# Reading an antibody interface, side chain by side chain

Our target was the YcgL domain-containing protein M5M_18135: MTDAIKYLCDIYRSPKDGDMYLYVLKSDGLSRVPEALTARFGQPKHVMTLLLREGRKLARVDVEKVKAALDSQGFYLQLPPPKDDYMTDINKHNSKLM

The starting binder was an antibody Fv: VH: QVQLQESGPGLVKPSETLSLTCTVSGFSDSIYLDHWVRQAPGKGLEWLGVITSRGVTSYNTPFTSRLTISVDTSKNQFSLKLSSVTAADTAVYYCARRAPNKSPHWGQGTLVTVSS VL: EIVLTQSPDFQSVTPKEKVTITCRASQSVFVLLHWYQQKPDQSPKLLIKHAYELESGIPSRFSGSGSGTDFTLTINSLEAEDAATYYCQQTSDLPYTFGQGTKLEIK

Predicted structure:
Amino acid sequence: MTDAIKYLCDIYRSPKDGDMYLYVLKSDGLSRVPEALTARFGQPKHVMTLLLREGRKLARVDVEKVKAALDSQGFYLQLPPPKDDYMTDINKHNSKLM
Amino acid sequence: QVQLQESGPGLVKPSETLSLTCTVSGFSDSIYLDHWVRQAPGKGLEWLGVITSRGVTSYNTPFTSRLTISVDTSKNQFSLKLSSVTAADTAVYYCARRAPNKSPHWGQGTLVTVSS
Amino acid sequence: EIVLTQSPDFQSVTPKEKVTITCRASQSVFVLLHWYQQKPDQSPKLLIKHAYELESGIPSRFSGSGSGTDFTLTINSLEAEDAATYYCQQTSDLPYTFGQGTKLEIK
């Protein structure tokens, strides 16, 4: 019960990079986000409020890593995955042959 | 004034468990992150793992089967246990603590030698 | 795991010269890259946090720059006391990692 309340999060999206997300504890808001981060992230756009529970599964995000980051620095920054353009290049080439 | 001090045996026999405690004084935040970092003689810094004040842990991949980090918030202490040690585990071990948006505080380090 | 590669591994430098040390990350760490100084038999000392934020009490001759994968620590007008090993560290993704270090000596 008490643990479920500890990780009530607001999630924000970067206006400069739509694949970049910032998680904060709702109780903290953006107060623990460094100015260096804000300068590059841009004005945060709220996406959702999410409760991190035991066993909750997030797409492309390890919930335990998010909890650790929130405890340690007051935010978690989800960066886009490294791109793999190899398959994209093959598909582009193949479509031109058709 | 925040101070961290590592304590524990300086000599550990191979196959035994290395056990260290970090005692923290002067720290006032109730939310924090506790790290262990080590440095083999003449080598670089190696991050071992972390435990948060809420008990969330994360360990560096080579250590997931041998490493346990724990925190005792009532004593302002956190500890490291590394099982099945070998000579490769000889290093200076550092503890560190930080609060959100604040700089880490480091202990002075303690040398642990693994030798028969 | 994010690998941090520093360059150079070693540099011998004359006092008052400008020194540049680089750190390259194997994937983006955004601005979550920090610089430490370590002198012999001492614990690491934080110099720069979040790519360019100077830590309190650190001389203004130290500066940091970069974002994403390429980062630079600059010492403008080197002092004899700056002889040390310098490490970058990322805190973007667990496990956290350090670069291999850059040893700086004074001629």

Let's look at the site, with residues numbered sequentially along each chain. The heavy chain gathered around target Asp71, offering a hydrogen bond from Thr52 and a salt bridge from Arg54. Light-chain Phe30, Val31 and Leu32 covered a largely hydrophobic target patch that included Met20, Leu37, Phe75, Leu77 and Leu79.

All structures and changes in binding came from computation, not experiment. Each trial was compared with the best design so far, the parent.

## Trial 1

We began with leucine in place of light-chain Phe30, in CDR-L1, and computed binding hardly moved. Leucine met the same target residues, Met20, Leu37, Arg40, Leu77 and Leu79, so this patch apparently did not require an aromatic ring. The parent kept phenylalanine.

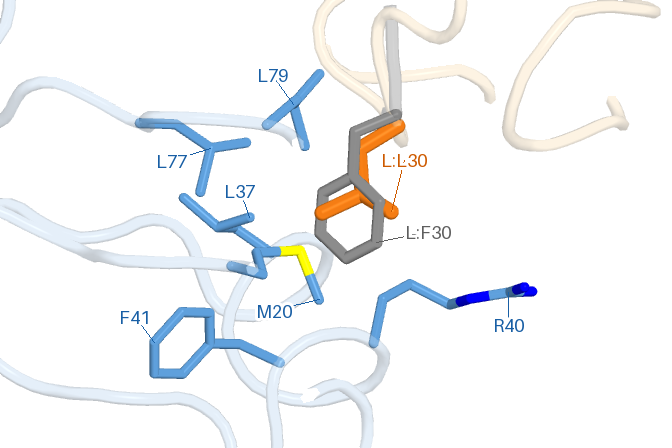
Leucine (orange) in place of light-chain Phe30 (gray), with target residues including Met20, Leu37 and Leu77 (blue). In every panel, a dashed line is a polar contact in that particular model; only those that persist from model to model count as bonds in the text.

## Trial 2

Lysine in place of heavy-chain Arg98, in CDR-H3, was predicted to stabilize the complex. Arginine had grazed target Ser72 and Gln73, while lysine grazed only Ser72. Elsewhere, heavy-chain Arg54 gained contact with target Ile5 and lost its hydrogen bond to the Lys6 backbone. These shifts did not readily explain the gain, but lysine was carried forward.

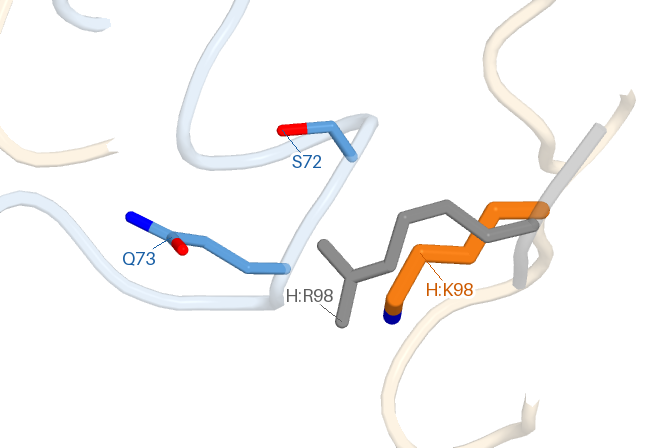
Lysine in place of heavy-chain Arg98, with target Ser72 and Gln73.

## Trial 3

With methionine in place of light-chain His50, in CDR-L2, computed binding went down sharply. Histidine had rested against target Pro34, and the variant could not be placed reliably. Perhaps a flat ring suited the proline better than a flexible chain did. Histidine stayed.

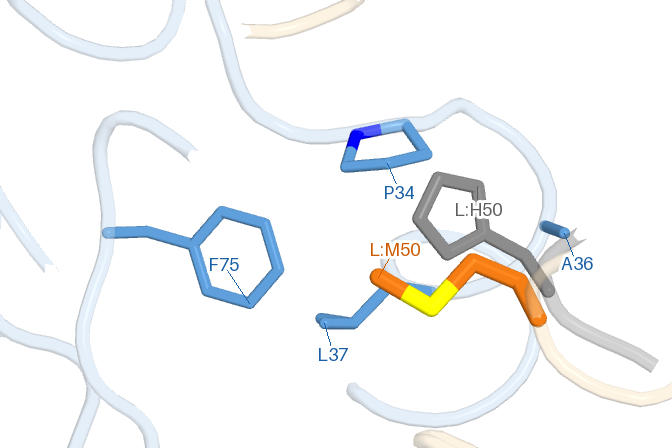
Methionine in place of light-chain His50, with target Pro34, Ala36, Leu37 and Phe75.

## Trial 4

Two light-chain mutations came together: valine in place of Tyr52, in CDR-L2, and histidine in place of Tyr96, in CDR-L3. The pair was expected to hurt and was dropped. The first tyrosine had packed against target Ala36, and the second had brushed Ser72. The new arrangement was uncertain, and neither mutation could be blamed alone.

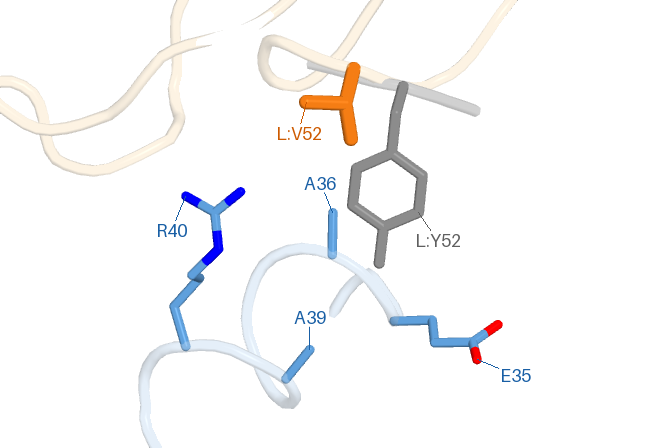
Valine in place of light-chain Tyr52, with target Glu35, Ala36, Ala39 and Arg40.

## Trial 5

Valine in place of heavy-chain Thr52, in CDR-H2, made a far poorer predicted binder. Threonine had both touched and hydrogen-bonded to target Asp71. Notice that valine has nearly the same shape, with a methyl where the hydroxyl was. That pointed to the missing hydrogen bond, although no dependable structure emerged to confirm it. Threonine remained.

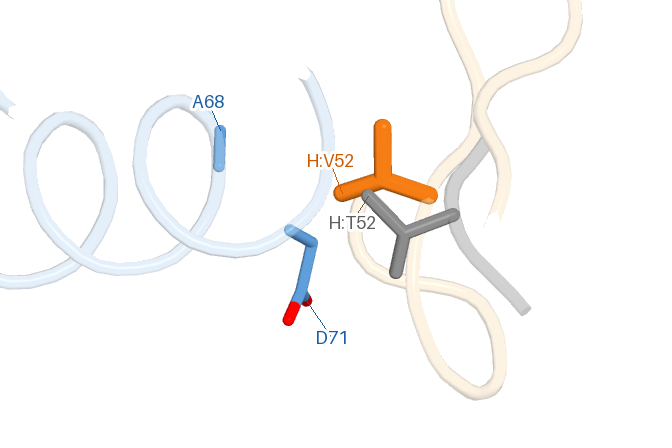
Valine in place of heavy-chain Thr52, with target Ala68 and Asp71.

## Trial 6

What about phenylalanine in place of heavy-chain Thr52? It was computed to be strongly unfavorable and was set aside. The binding geometry was unresolved, but phenylalanine had no hydroxyl to offer target Asp71, and its bulk may also have crowded that helix.

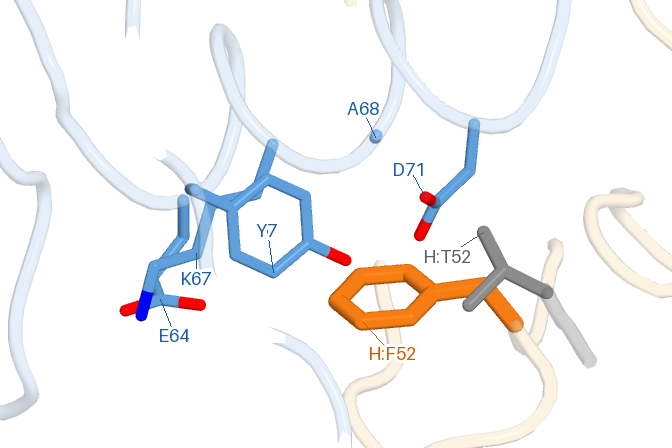
Phenylalanine in place of heavy-chain Thr52, with target residues including Lys67, Ala68 and Asp71.

## Trial 7

Tyrosine in place of heavy-chain Pro100, in CDR-H3, was computed to be about neutral. Proline had touched target Arg32 and Gln73, with its backbone hydrogen-bonded to Arg32. Tyrosine traded that bond for one to the target's Leu70 backbone and spread onto Asp71, Ser72 and Gly74. The broader footprint brought no clear advantage, so proline stayed.

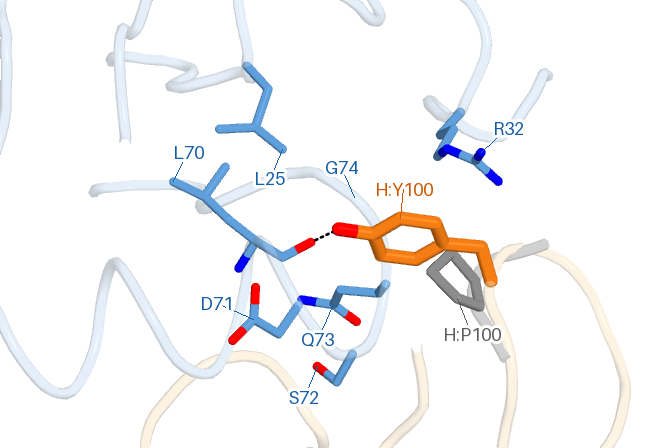
Tyrosine in place of heavy-chain Pro100, with target residues including Arg32 and Leu70 through Gly74.

## Trial 8

With histidine in place of heavy-chain Ser58, in CDR-H2, computed binding went up. Serine had made no lasting contact, whereas histidine lay against target Glu64 and Lys65 and hydrogen-bonded to their backbones. Its longer reach plausibly explained the gain, though other contacts shifted too: light-chain Val31 picked up target Ala36, and heavy-chain Val56 left target Ala68. This became the parent.

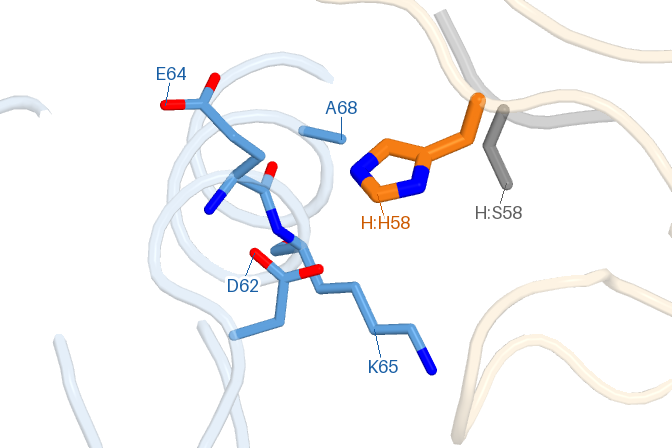
Histidine in place of heavy-chain Ser58, with target Asp62, Glu64, Lys65 and Ala68.

## Trial 9

Valine in place of heavy-chain Thr52, now on the updated parent, was predicted to destabilize the complex greatly. Here threonine had contacted target Ala68 and Asp71, still hydrogen-bonding to the latter. The variant gave no trustworthy structure and was discarded. Heavy-chain His58 apparently could not make up for the hydroxyl.

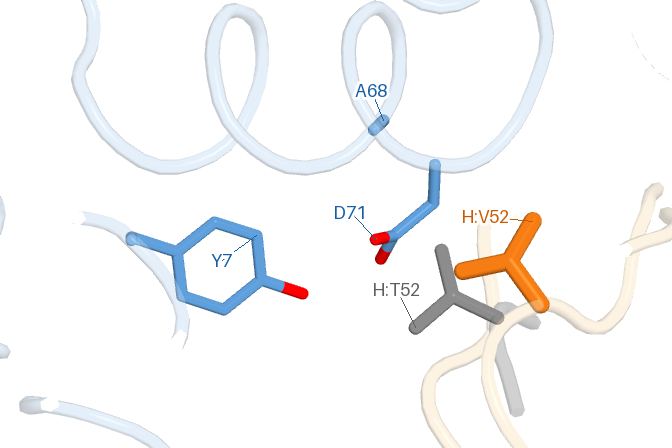
Valine in place of heavy-chain Thr52, with target Tyr7, Ala68 and Asp71.

## Trial 10

Tryptophan in place of light-chain Leu32, in CDR-L1, was expected to hurt badly. Leucine had nestled against target Phe75 and Leu77. Tryptophan is also hydrophobic, but it may have been too large for that space, an inference since its placement was uncertain. Leucine was retained.

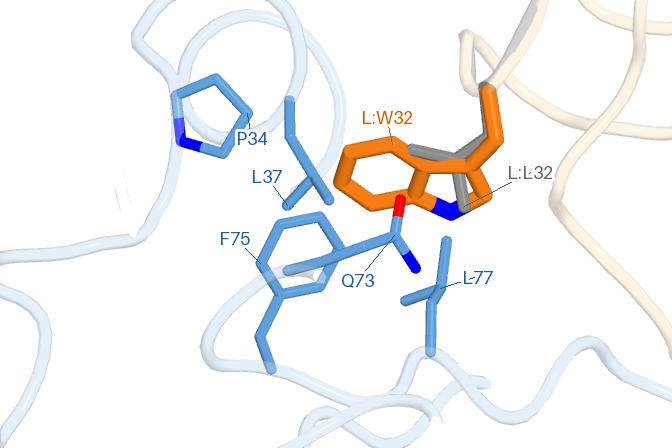
Tryptophan in place of light-chain Leu32, overlaid on the parent's pose, with target residues including Phe75 and Leu77.

## Trial 11

Next came glutamine in place of heavy-chain Asn101, in CDR-H3, with asparagine in place of light-chain Leu32. Computed binding went down steeply, and the parent stood. The original residues had touched target Arg32 and the Phe75–Leu77 patch, respectively, and the new contacts could not be established. A polar amide on that oily patch seemed costly, but neither mutation was tested alone.

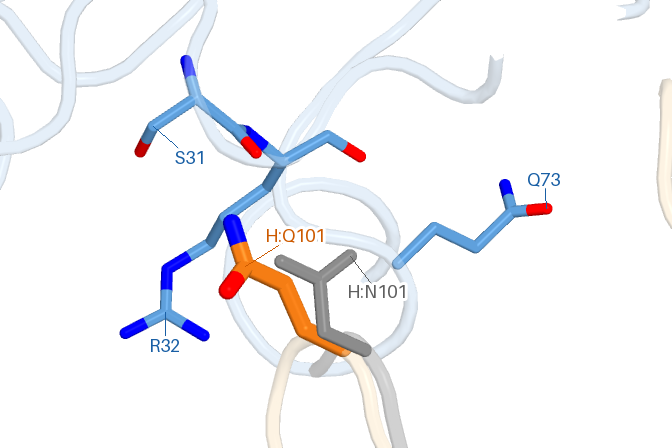
Glutamine in place of heavy-chain Asn101, overlaid on the parent's pose, with target Ser31, Arg32 and Gln73.

## Trial 12

Leucine in place of heavy-chain Lys98, together with phenylalanine in place of light-chain His50, was computed to be unfavorable. In this parent, lysine hydrogen-bonded to the backbone of target Ser72, a residue that leucine merely skimmed. Phenylalanine kept target Pro34 and added Ala36, but light-chain Phe30 lost target Leu37, and heavy-chain His58 lost its bond to target Lys65. Either mutation could have contributed, and neither was kept.

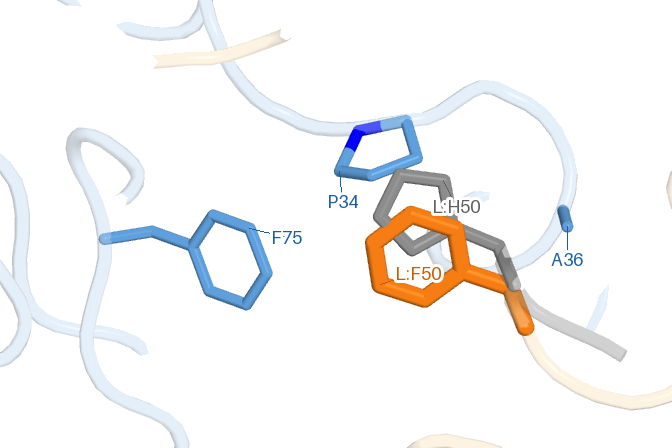
Phenylalanine in place of light-chain His50, with target Pro34, Ala36 and Phe75.

## Trial 13

Glutamate in place of heavy-chain Lys98 gave a much poorer predicted binder, so lysine stayed. No convincing complex was obtained, but consider the chemistry. Lysine could donate a hydrogen bond to the target's Ser72 backbone, while a negatively charged glutamate could not, and may have been repelled by the carbonyl oxygen.

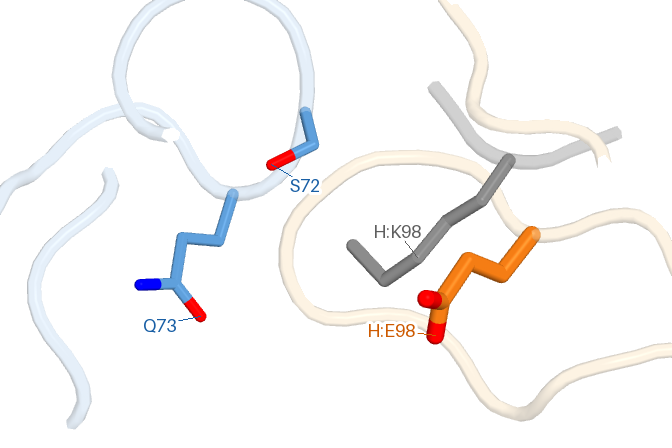
Glutamate in place of heavy-chain Lys98, with target Ser72 and Gln73.

## Trial 14

In CDR-L3, arginine in place of light-chain Ser92 and asparagine in place of light-chain Tyr96 were together predicted to destabilize the complex. Arginine packed against target Leu79, which serine had only brushed, while asparagine gave up tyrosine's faint contact with target Ser72. The salt bridge from heavy-chain Arg54 to target Asp71 also disappeared, perhaps outweighing the new packing. The parent was unchanged.

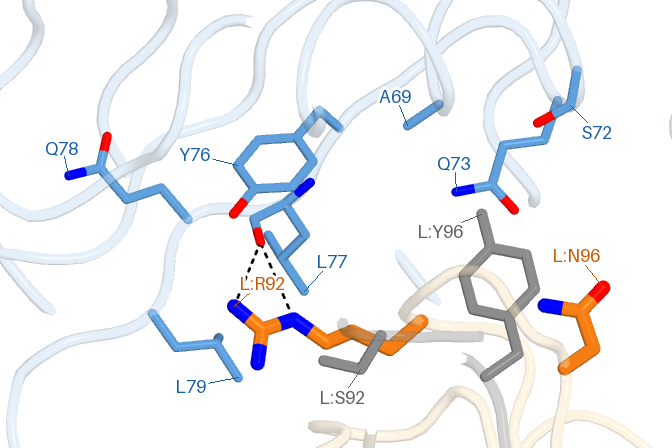
Arginine and asparagine in place of light-chain Ser92 and Tyr96, with target residues including Ser72, Leu77 and Leu79.

## Trial 15

Leucine in place of light-chain His50 was expected to hurt severely and was rejected. Whether anything replaced histidine's contact with target Pro34 was unclear. Like methionine, leucine left the complex poorly defined, whereas the phenylalanine variant had preserved that contact, again suggesting a preference for a ring.

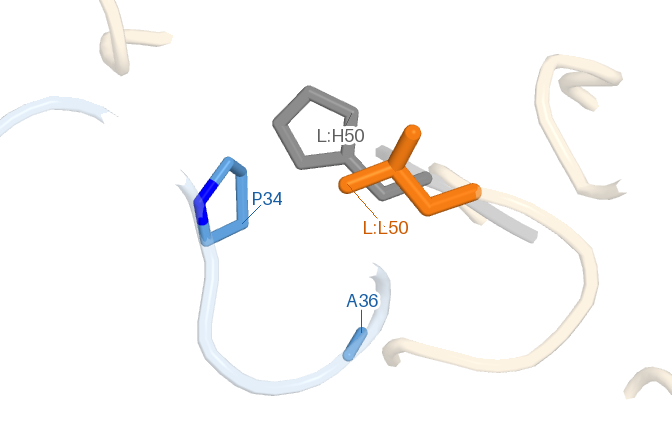
Leucine in place of light-chain His50, with target Pro34 and Ala36.

## Trial 16

Serine in place of heavy-chain Leu33, in CDR-H1, came with glutamine in place of light-chain Ser92. Computed binding went up substantially, and both were carried forward. The new serine kept leucine's contact with target Ser72, while glutamine packed against target Leu79 and hydrogen-bonded to the Leu77 backbone. Heavy-chain Asn101 gained a hydrogen bond to target Arg32, though heavy-chain His58 lost one to target Glu64. A smaller polar neighbor for Ser72 and an amide reaching the target strand may both have helped, but their effects could not be separated.

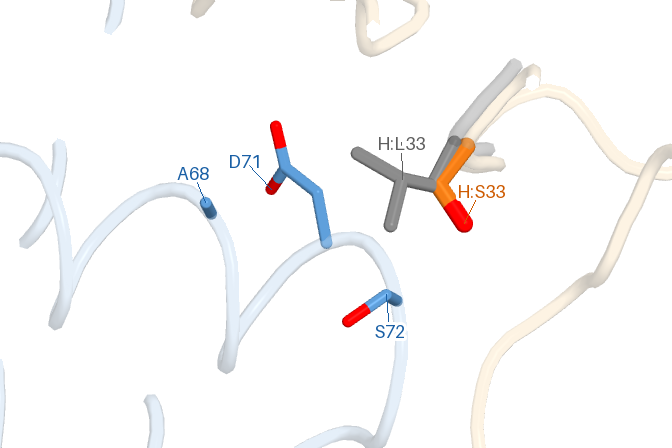
Serine in place of heavy-chain Leu33, with target Ala68, Asp71 and Ser72.

## Trial 17

Glutamate in place of heavy-chain Pro100 left computed binding essentially level. It formed a salt bridge with target Arg32 but sat near the like-charged target Asp28, and the hydrogen bonds to Arg32 from proline's backbone and heavy-chain Asn101 were gone. Gains and costs may have canceled, and proline remained.

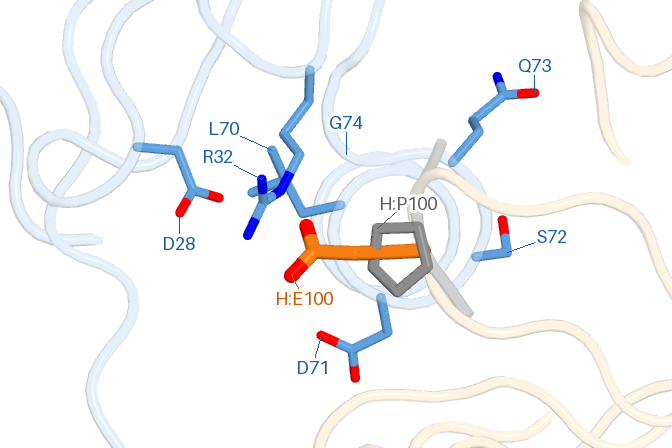
Glutamate in place of heavy-chain Pro100, with target residues including Asp28, Arg32 and Gly74.

## What the target wanted

The best design, a far better predicted binder than the start, came from trial 16: VH: QVQLQESGPGLVKPSETLSLTCTVSGFSDSIYSDHWVRQAPGKGLEWLGVITSRGVTHYNTPFTSRLTISVDTSKNQFSLKLSSVTAADTAVYYCARKAPNKSPHWGQGTLVTVSS VL: EIVLTQSPDFQSVTPKEKVTITCRASQSVFVLLHWYQQKPDQSPKLLIKHAYELESGIPSRFSGSGSGTDFTLTINSLEAEDAATYYCQQTQDLPYTFGQGTKLEIK

Its confidently modeled complex carried four mutations: heavy-chain Ser33, His58 and Lys98, and light-chain Gln92.

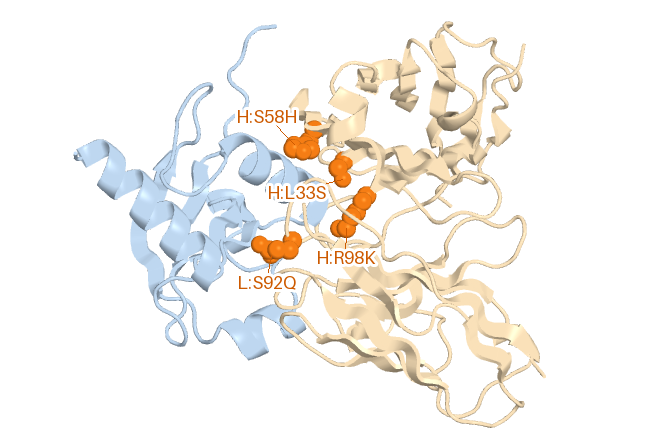
The final complex, with the target pale blue, the binder pale orange and the mutated side chains as orange spheres.

So what did the predictions favor? On the heavy chain, they favored polar partners: the Thr52 hydroxyl and positive Arg54 for target Asp71, Lys98 for the target's Ser72 backbone, and Asn101 for target Arg32. Heavy-chain His58 helped when introduced, although it was not among the final model's clear contacts. Small heavy-chain Ser33 and the amide of light-chain Gln92 were favored as a pair.

On the light chain, they favored a hydrophobic residue at position 30, the moderately sized leucine at 32 and the histidine ring at 50, with Asp93 facing target Lys65. Light-chain position 30 and heavy-chain position 100 tolerated the alternatives tried.

They argued against removing the hydroxyl at heavy-chain 52, reversing the charge at heavy-chain 98, putting a bulky ring at light-chain 32, or giving light-chain 50 a flexible, nonaromatic side chain.